# Side-chain changes in a minibinder against inosose dehydratase

The target was inosose dehydratase from a Clostridiaceae bacterium.

Target sequence: MKSCIPKAKLIGADVMRVTGSSLMFRHEPHGPQIGALTKQFKEAIKIAEDYEIKLAVENHIDYTADEIMQLLENVDSPNFGVNFDTGNFLRLLDDPVRGMEILAPYVLAVHLKDLQVNIKEAKPTDWFFFSGVPVGQGLVDNQSLANILNKQNFTGFLAVEIDHPHADWKGREEEAVAQSVAGMKKIVGSLE

Starting binder sequence: MKKLYYLEEKDEDGNIVAEAANTTDEEIDVSELEDENITVTKTPADGQVVRDPDTGRILIYLLL

Predicted structure:
């Protein structure tokens, strides 16, 4: 992470997305994890400030919006914010709209995605029961999320993301990409 | 003229722990930026797509 910051500056980036944890640690106590991440990001933000890089922690498949807000408060820097992934709270059965309401003032970058229930392939032993579909074709209320963020005058990077594609879209990647970009354009064109 | 530069760092388990991107017409020598577990790619701006065939992850960078 720290050695990556100068290289991000050299390519002309303003924001570097960072991750807090991985799926494999989600079941371990979160209090100690947030404490450890606080120390790590306080150290990293000093380096990032020297290079005029902001760090954006992603709401990955690990922490709730309240836990991410605690991390933001602990680090306490205008150069530390969130890479908001519009689908990842739903994967935790957390409310994405409530998550955006809490986190919108701190959002520096967005991963725009959509999800559908994985009825055909999900097993009881799986970690999550949703799979990627094109933006606008799933269960994520991306328009409401975009509207809340627009009221914050957001101007950062927006990236369309498809991961863990739904069975209906396997082998149809180019079509899924085109439809996600079209879905994103419809959302942006309808901002309130 | 413009290129998408995409930088990522993976840990020893292959998890992405940092990533950054920018679109610029500046020519940057990406081979000098690479390091252990850090890759930098350059694509045409009209192809602003990051693809990971192992995970099926697709990421499309768009500036608003």

All structures, and all judgements of whether a change strengthened, weakened or preserved binding, came from computation rather than measurement.

## Leucine 63 to lysine

With leucine 63 changed to lysine, the predicted complex appeared as stable as that of the template, the best design so far and initially the starting binder. In the binder's fifth strand, both residues lay against target Phe157, probably because the hydrocarbon stem of lysine can stand in for leucine. The change was not retained.

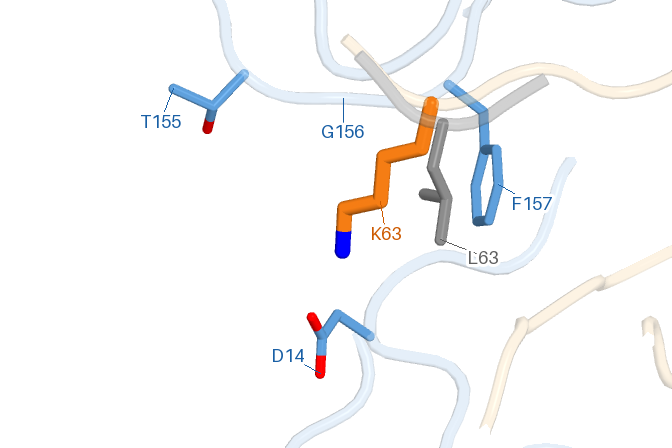
Leucine 63 to lysine near target Gly156 and Phe157, with the old side chain gray, the new one orange and target residues blue. Each close-up shows one of several predicted models, with close polar atoms joined by dashes; the description keeps to bonds found in a majority of the models.

## Valine 17 to isoleucine

When valine 17 became isoleucine, the predicted affinity did not move. Both residues, in the binder's second strand, hydrogen-bonded to target Thr19 backbone to backbone, an interaction that needs no particular side chain. Binder Ala20 gained a contact with target Ala8, but the template stood.

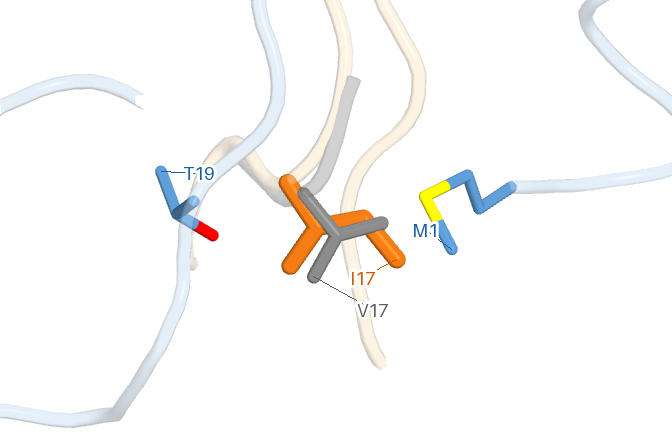
Valine 17 to isoleucine, with target Met1 and Thr19.

## Isoleucine 16 to valine

The modelled complex bearing isoleucine 16 to valine was likely no tighter or looser than the template's. In this binder loop, isoleucine had only grazed target Arg17 and Thr19, whereas valine formed a hydrogen bond to Arg17 through its backbone. That bond brought no evident benefit, and the change was set aside.

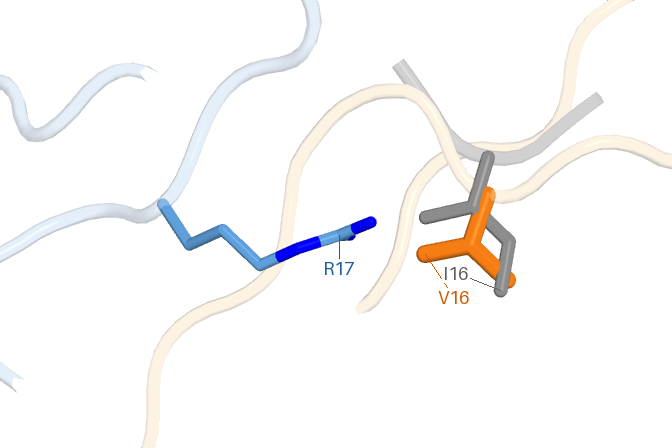
Isoleucine 16 to valine beside target Arg17.

## Isoleucine 16 to threonine, valine 17 to glutamine and arginine 51 to histidine

Changing isoleucine 16 to threonine, valine 17 to glutamine and arginine 51 to histidine left predicted binding much the same. Binder Thr16 remained peripheral, and Gln17 kept the backbone bond to target Thr19. In the fourth strand, His51 lost the salt bridge that arginine had made with target Glu174, suggesting that this ion pair was dispensable. The template was kept.

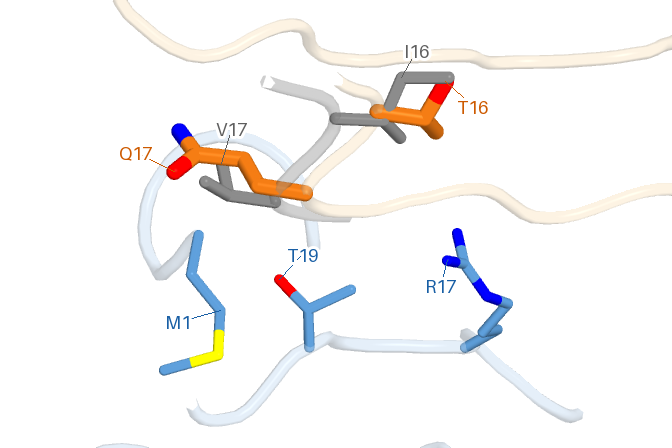
Isoleucine 16 to threonine and valine 17 to glutamine, with target Met1, Arg17 and Thr19.

## Isoleucine 16 to valine and leucine 62 to tyrosine

With isoleucine 16 changed to valine and leucine 62 to tyrosine, the binder was expected to bind better. Binder Val16 again bonded to target Arg17. In the fifth strand, Tyr62 preserved leucine's backbone pairing with target Leu158 and its contact with Met184, while reaching Val188 in the same helix. Binder Leu63 and Leu64 gained contacts with target Gly156 and Phe154, respectively, and Leu64 added a backbone bond to Gly156, although binder Leu59 left target His111 and Ala159.

Because Val16 alone had been neutral, the gain probably arose from tyrosine, whose ring could cover more nonpolar surface. This candidate became the template.

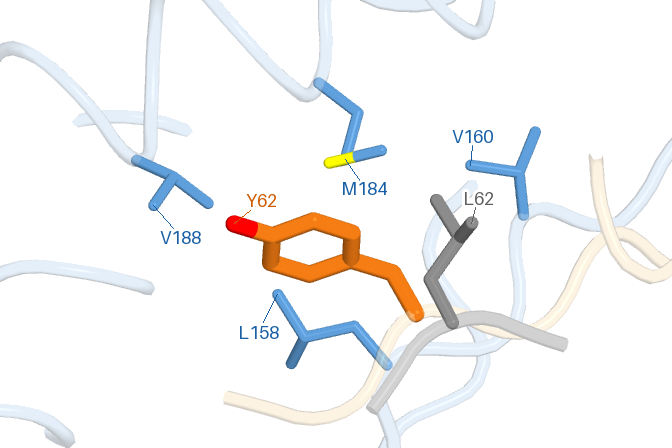
Leucine 62 to tyrosine among target Leu158, Val160, Met184 and Val188.

## Alanine 18 to glycine and tyrosine 62 to tryptophan

Evaluation of alanine 18 to glycine with tyrosine 62 to tryptophan suggested poorer predicted binding. Glycine removed the second-strand methyl group that had rested on target Met16, and neighbouring binder Val17 lost its backbone bond to target Thr19. Binder Trp62 still met target Leu158 and Met184 but touched Lys185 instead of Val188. Either a more flexible strand or an oversized ring could have been responsible, and both changes were dropped.

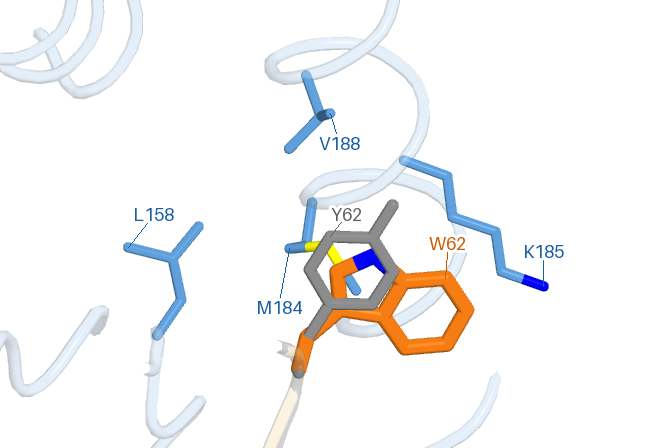
Tyrosine 62 to tryptophan, with target Leu158, Met184, Lys185 and Val188.

## Isoleucine 60 to valine

Carrying isoleucine 60 to valine, the computed complex appeared as stable as the template's. This fifth-strand residue kept its backbone bond to target Val160, while its side chain exchanged contacts with Val160 and Val177 for one with Val181. The hydrophobic patch seemed to accept either branched residue, and isoleucine stayed.

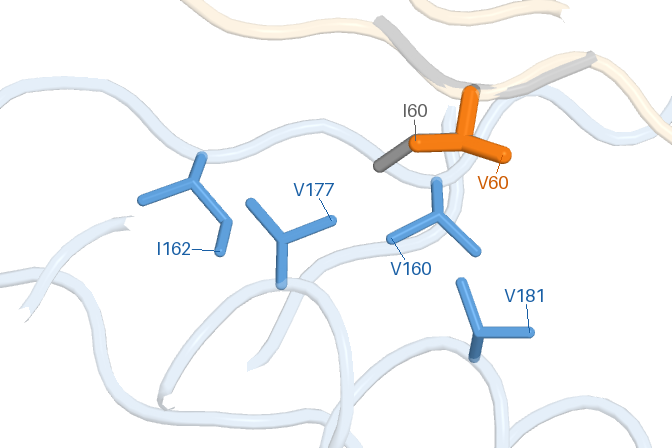
Isoleucine 60 to valine among target Val160, Ile162, Val177 and Val181.

## Glutamate 8 to serine, valine 17 to isoleucine and glutamate 32 to proline

Under glutamate 8 to serine, valine 17 to isoleucine and glutamate 32 to proline, predicted affinity rose. Neither binder position 8, in the first strand, nor position 32, in a loop, touched the target consistently before or afterwards. Binder Ile17, previously neutral alone, simply kept the bond to target Thr19. The contacts therefore did not explain the gain, though proline may have stiffened the loop, or removing two negative charges may have helped. All three changes entered the template.

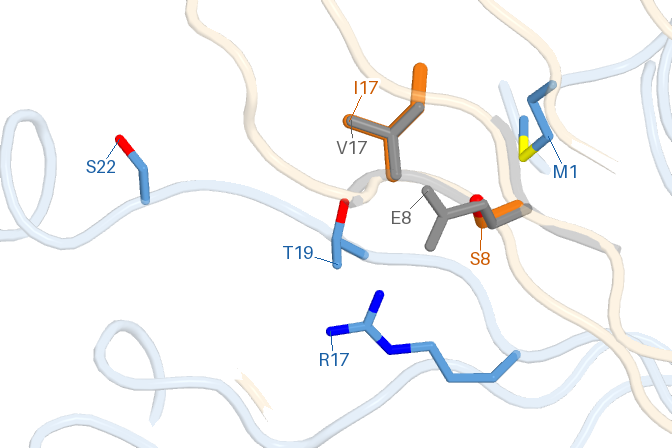
Valine 17 to isoleucine and glutamate 8 to serine, with target Met1, Arg17, Thr19 and Ser22.

## Threonine 43 to aspartate

The modelled complex bearing threonine 43 to aspartate was likely looser than the template's. Neither residue in this binder loop made lasting contact with the target, so any effect was presumably indirect. Target Lys7 lost its hydrogen bond to the backbone of binder Leu33, which now merely rested against it, and its contact with binder Ile38. Threonine was retained.

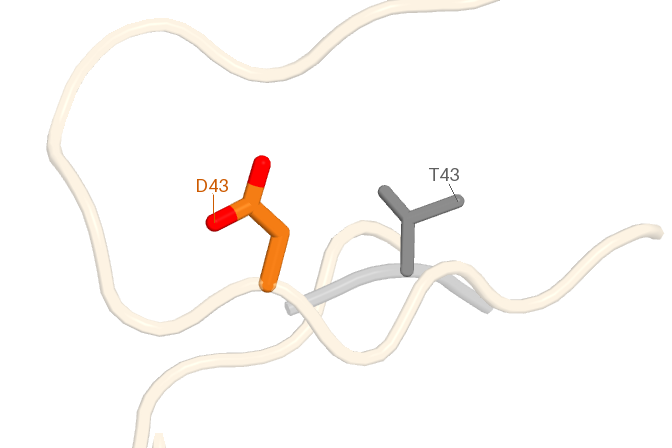
Threonine 43 to aspartate, with the old binder laid onto the new pose and no target residue near enough to draw.

## Threonine 23 to arginine and leucine 59 to phenylalanine

Changing threonine 23 to arginine and leucine 59 to phenylalanine made the binder a poorer predicted partner. In the second strand, Arg23 largely gave up threonine's contact with target Phe157, while Phe59, like leucine, lay against target Glu161. Along the fifth strand, binder Arg57 and Ile60 lost side-chain contacts with target Asp163 and Val160, respectively, and Leu64 lost its backbone bond to Gly156.

A new salt bridge from binder Asp35 to target Lys7 evidently did not compensate. The bulkier ring may have disturbed the strand, but neither change was tested alone, and neither was kept.

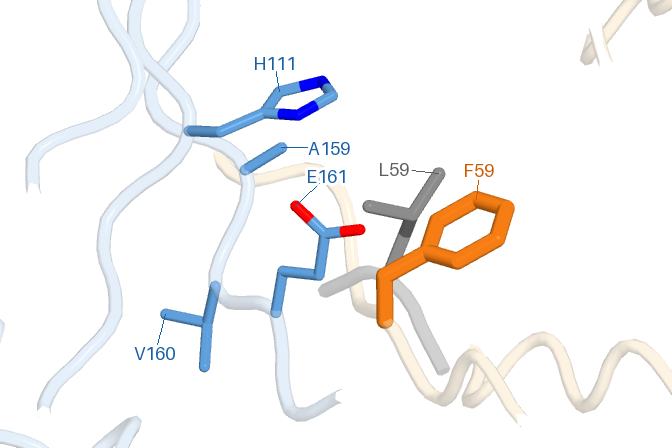
Leucine 59 to phenylalanine, with target His111, Ala159, Val160 and Glu161.

## Valine 16 to aspartate, alanine 18 to aspartate and isoleucine 58 to leucine

With valine 16 and alanine 18 each changed to aspartate, and isoleucine 58 to leucine, the binder was expected to bind far worse. It could not be placed reliably on the target, so the new contacts were unknown. In the template, Val16 had bonded to target Arg17, Ala18 had nestled against Cys4 and Met16, and Ile58 had paired with Ile162 and touched Val177. Burying a charge at binder position 18 was a plausible but unproven cause. The candidate was discarded.

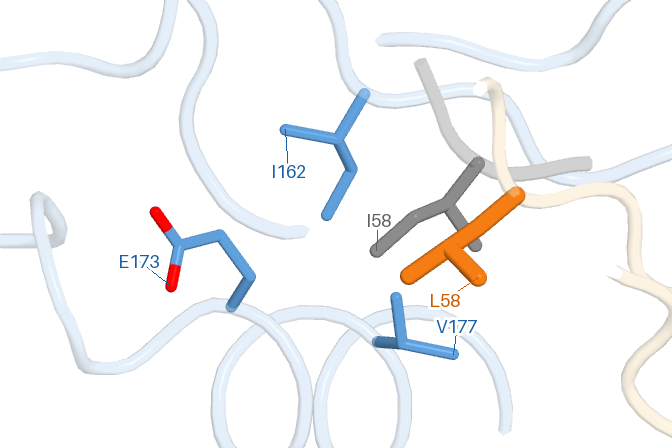
Isoleucine 58 to leucine, with target Ile162, Glu173 and Val177.

## Alanine 18 to tryptophan, leucine 33 to valine and leucine 63 to isoleucine

Computation on alanine 18 to tryptophan, leucine 33 to valine and leucine 63 to isoleucine suggested much poorer binding. Binder Trp18 added target Val18 to alanine's contacts, but binder Leu7 lost target Cys4 and Ala8, and Glu9 lost its hydrogen bond to Met1. Binder Val33 touched target Lys7 and Leu10 without leucine's backbone bond to Lys7, and Ile63 kept Phe157 but not Gly156. The large indole may have pushed the binder's first strand away, although the changes could not be separated. None was carried forward.

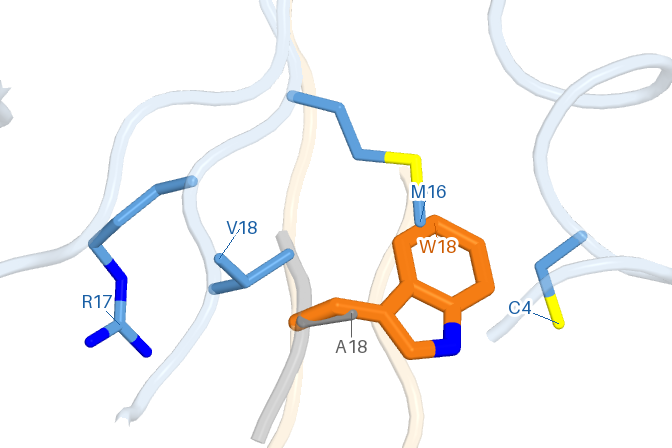
Alanine 18 to tryptophan among target Cys4, Met16, Arg17 and Val18.

## Glutamate 9 to glutamine and aspartate 35 to glutamate

Carrying glutamate 9 to glutamine and aspartate 35 to glutamate, the predicted complex appeared about as stable as the template's. First-strand Gln9 kept the hydrogen bond to the backbone of target Met1, which evidently required no charge, and touched Cys4 as binder Ala18 lost that contact. The longer Glu35 formed a salt bridge with target Lys7, which aspartate had scarcely reached from its loop. Exposed ion pairs often contribute little, and the template remained in place.

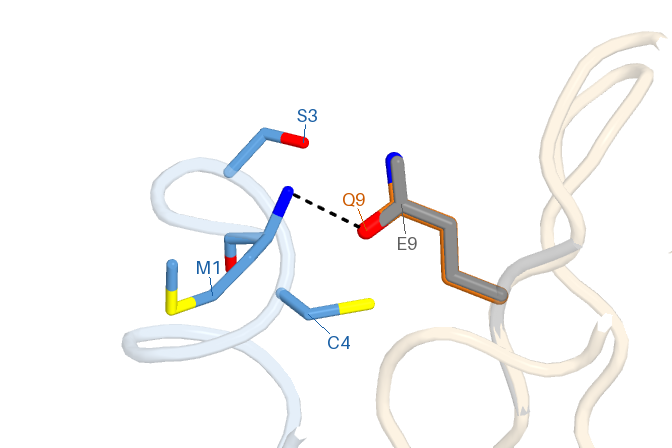
Glutamate 9 to glutamine beside target Met1, Ser3 and Cys4.

## Threonine 23 to glutamate and leucine 63 to lysine

Under threonine 23 to glutamate and leucine 63 to lysine, computed affinity held steady. Binder Glu23 only brushed target Phe157, as arginine had, suggesting that losing threonine's contact was not enough to explain the earlier decline. Binder Lys63 again lay against Phe157 but lacked leucine's contact with target Gly156. Neither change was adopted.

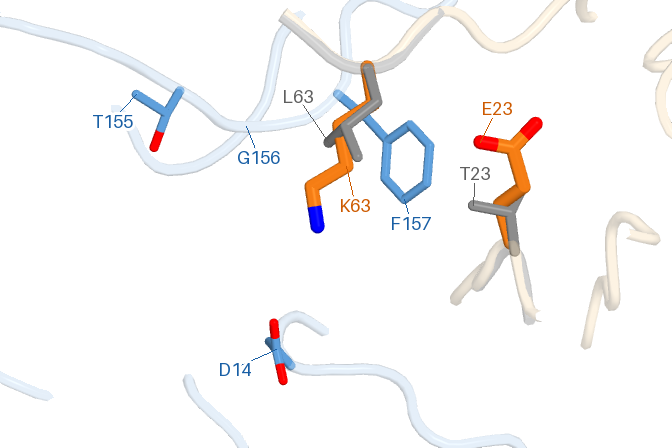
Leucine 63 to lysine and threonine 23 to glutamate, with target Asp14, Thr155, Gly156 and Phe157.

## Glutamine 48 to asparagine

The modelled complex bearing glutamine 48 to asparagine was likely tighter than the template's. Neither amide in this binder loop engaged the target steadily. Elsewhere, binder Asn22 and Ile60 gained contacts with target Ala13 and Val181, respectively, while Leu7 lost Ala8. These small shifts gave no clear explanation. The candidate became the template.

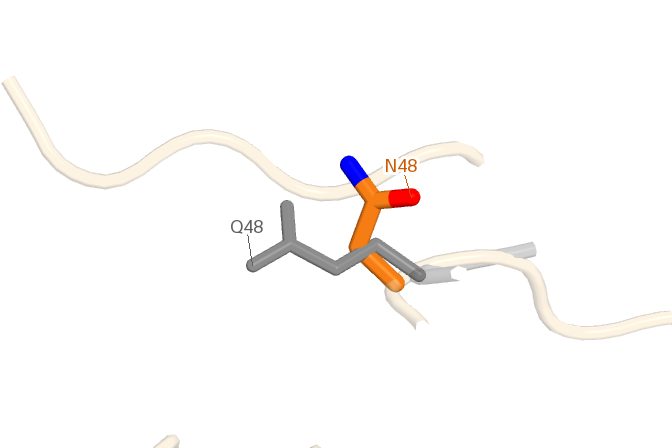
Glutamine 48 to asparagine, with no target residue close enough to be shown.

## The resulting design and the target's preferences

The Asn48 candidate was the best overall, with a confidently modelled interface and far better predicted binding than the starting binder. It also carried Ser8, Val16, Ile17, Pro32 and Tyr62.

Final binder sequence: MKKLYYLSEKDEDGNVIAEAANTTDEEIDVSPLEDENITVTKTPADGNVVRDPDTGRILIYYLL

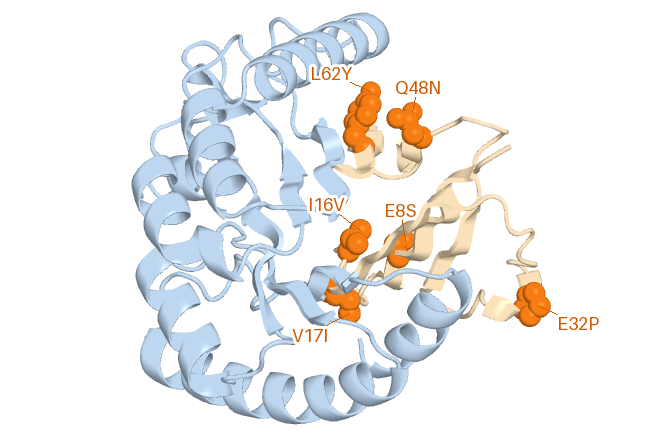
The final complex, with the target pale blue, the binder pale orange and side chains that differ from the start as orange spheres.

The predictions favored two stretches of backbone pairing: binder residues 17 and 19 with target Thr19 and Arg17, and binder residues 58, 60, 62 and 64 with target Ile162, Val160, Leu158 and Gly156. The latter strand was best served by branched hydrophobic residues at 58 and 60 and tyrosine at 62, facing target Val177, Val181 and Met184, although the tyrosine's earlier contact with Val188 did not persist. Binder Tyr5, Leu7, Ile28, Leu33 and Ile38 covered the target's N-terminal helix, while Glu19 and Arg57 formed salt bridges with target Arg17 and Glu161.

Binder positions 17 and 63 tolerated polar residues, and salt bridges from positions 35 and 51 seemed optional. The predictions favored keeping alanine at 18, since glycine, aspartate and tryptophan each appeared in weaker candidates, though always alongside other changes. The same caveat applied to avoiding valine at 33, leucine at 58, phenylalanine at 59, tryptophan at 62, and the accompanying Asp16, Arg23 and Ile63. Away from the interface, they favored asparagine at 48 and disfavored aspartate at 43.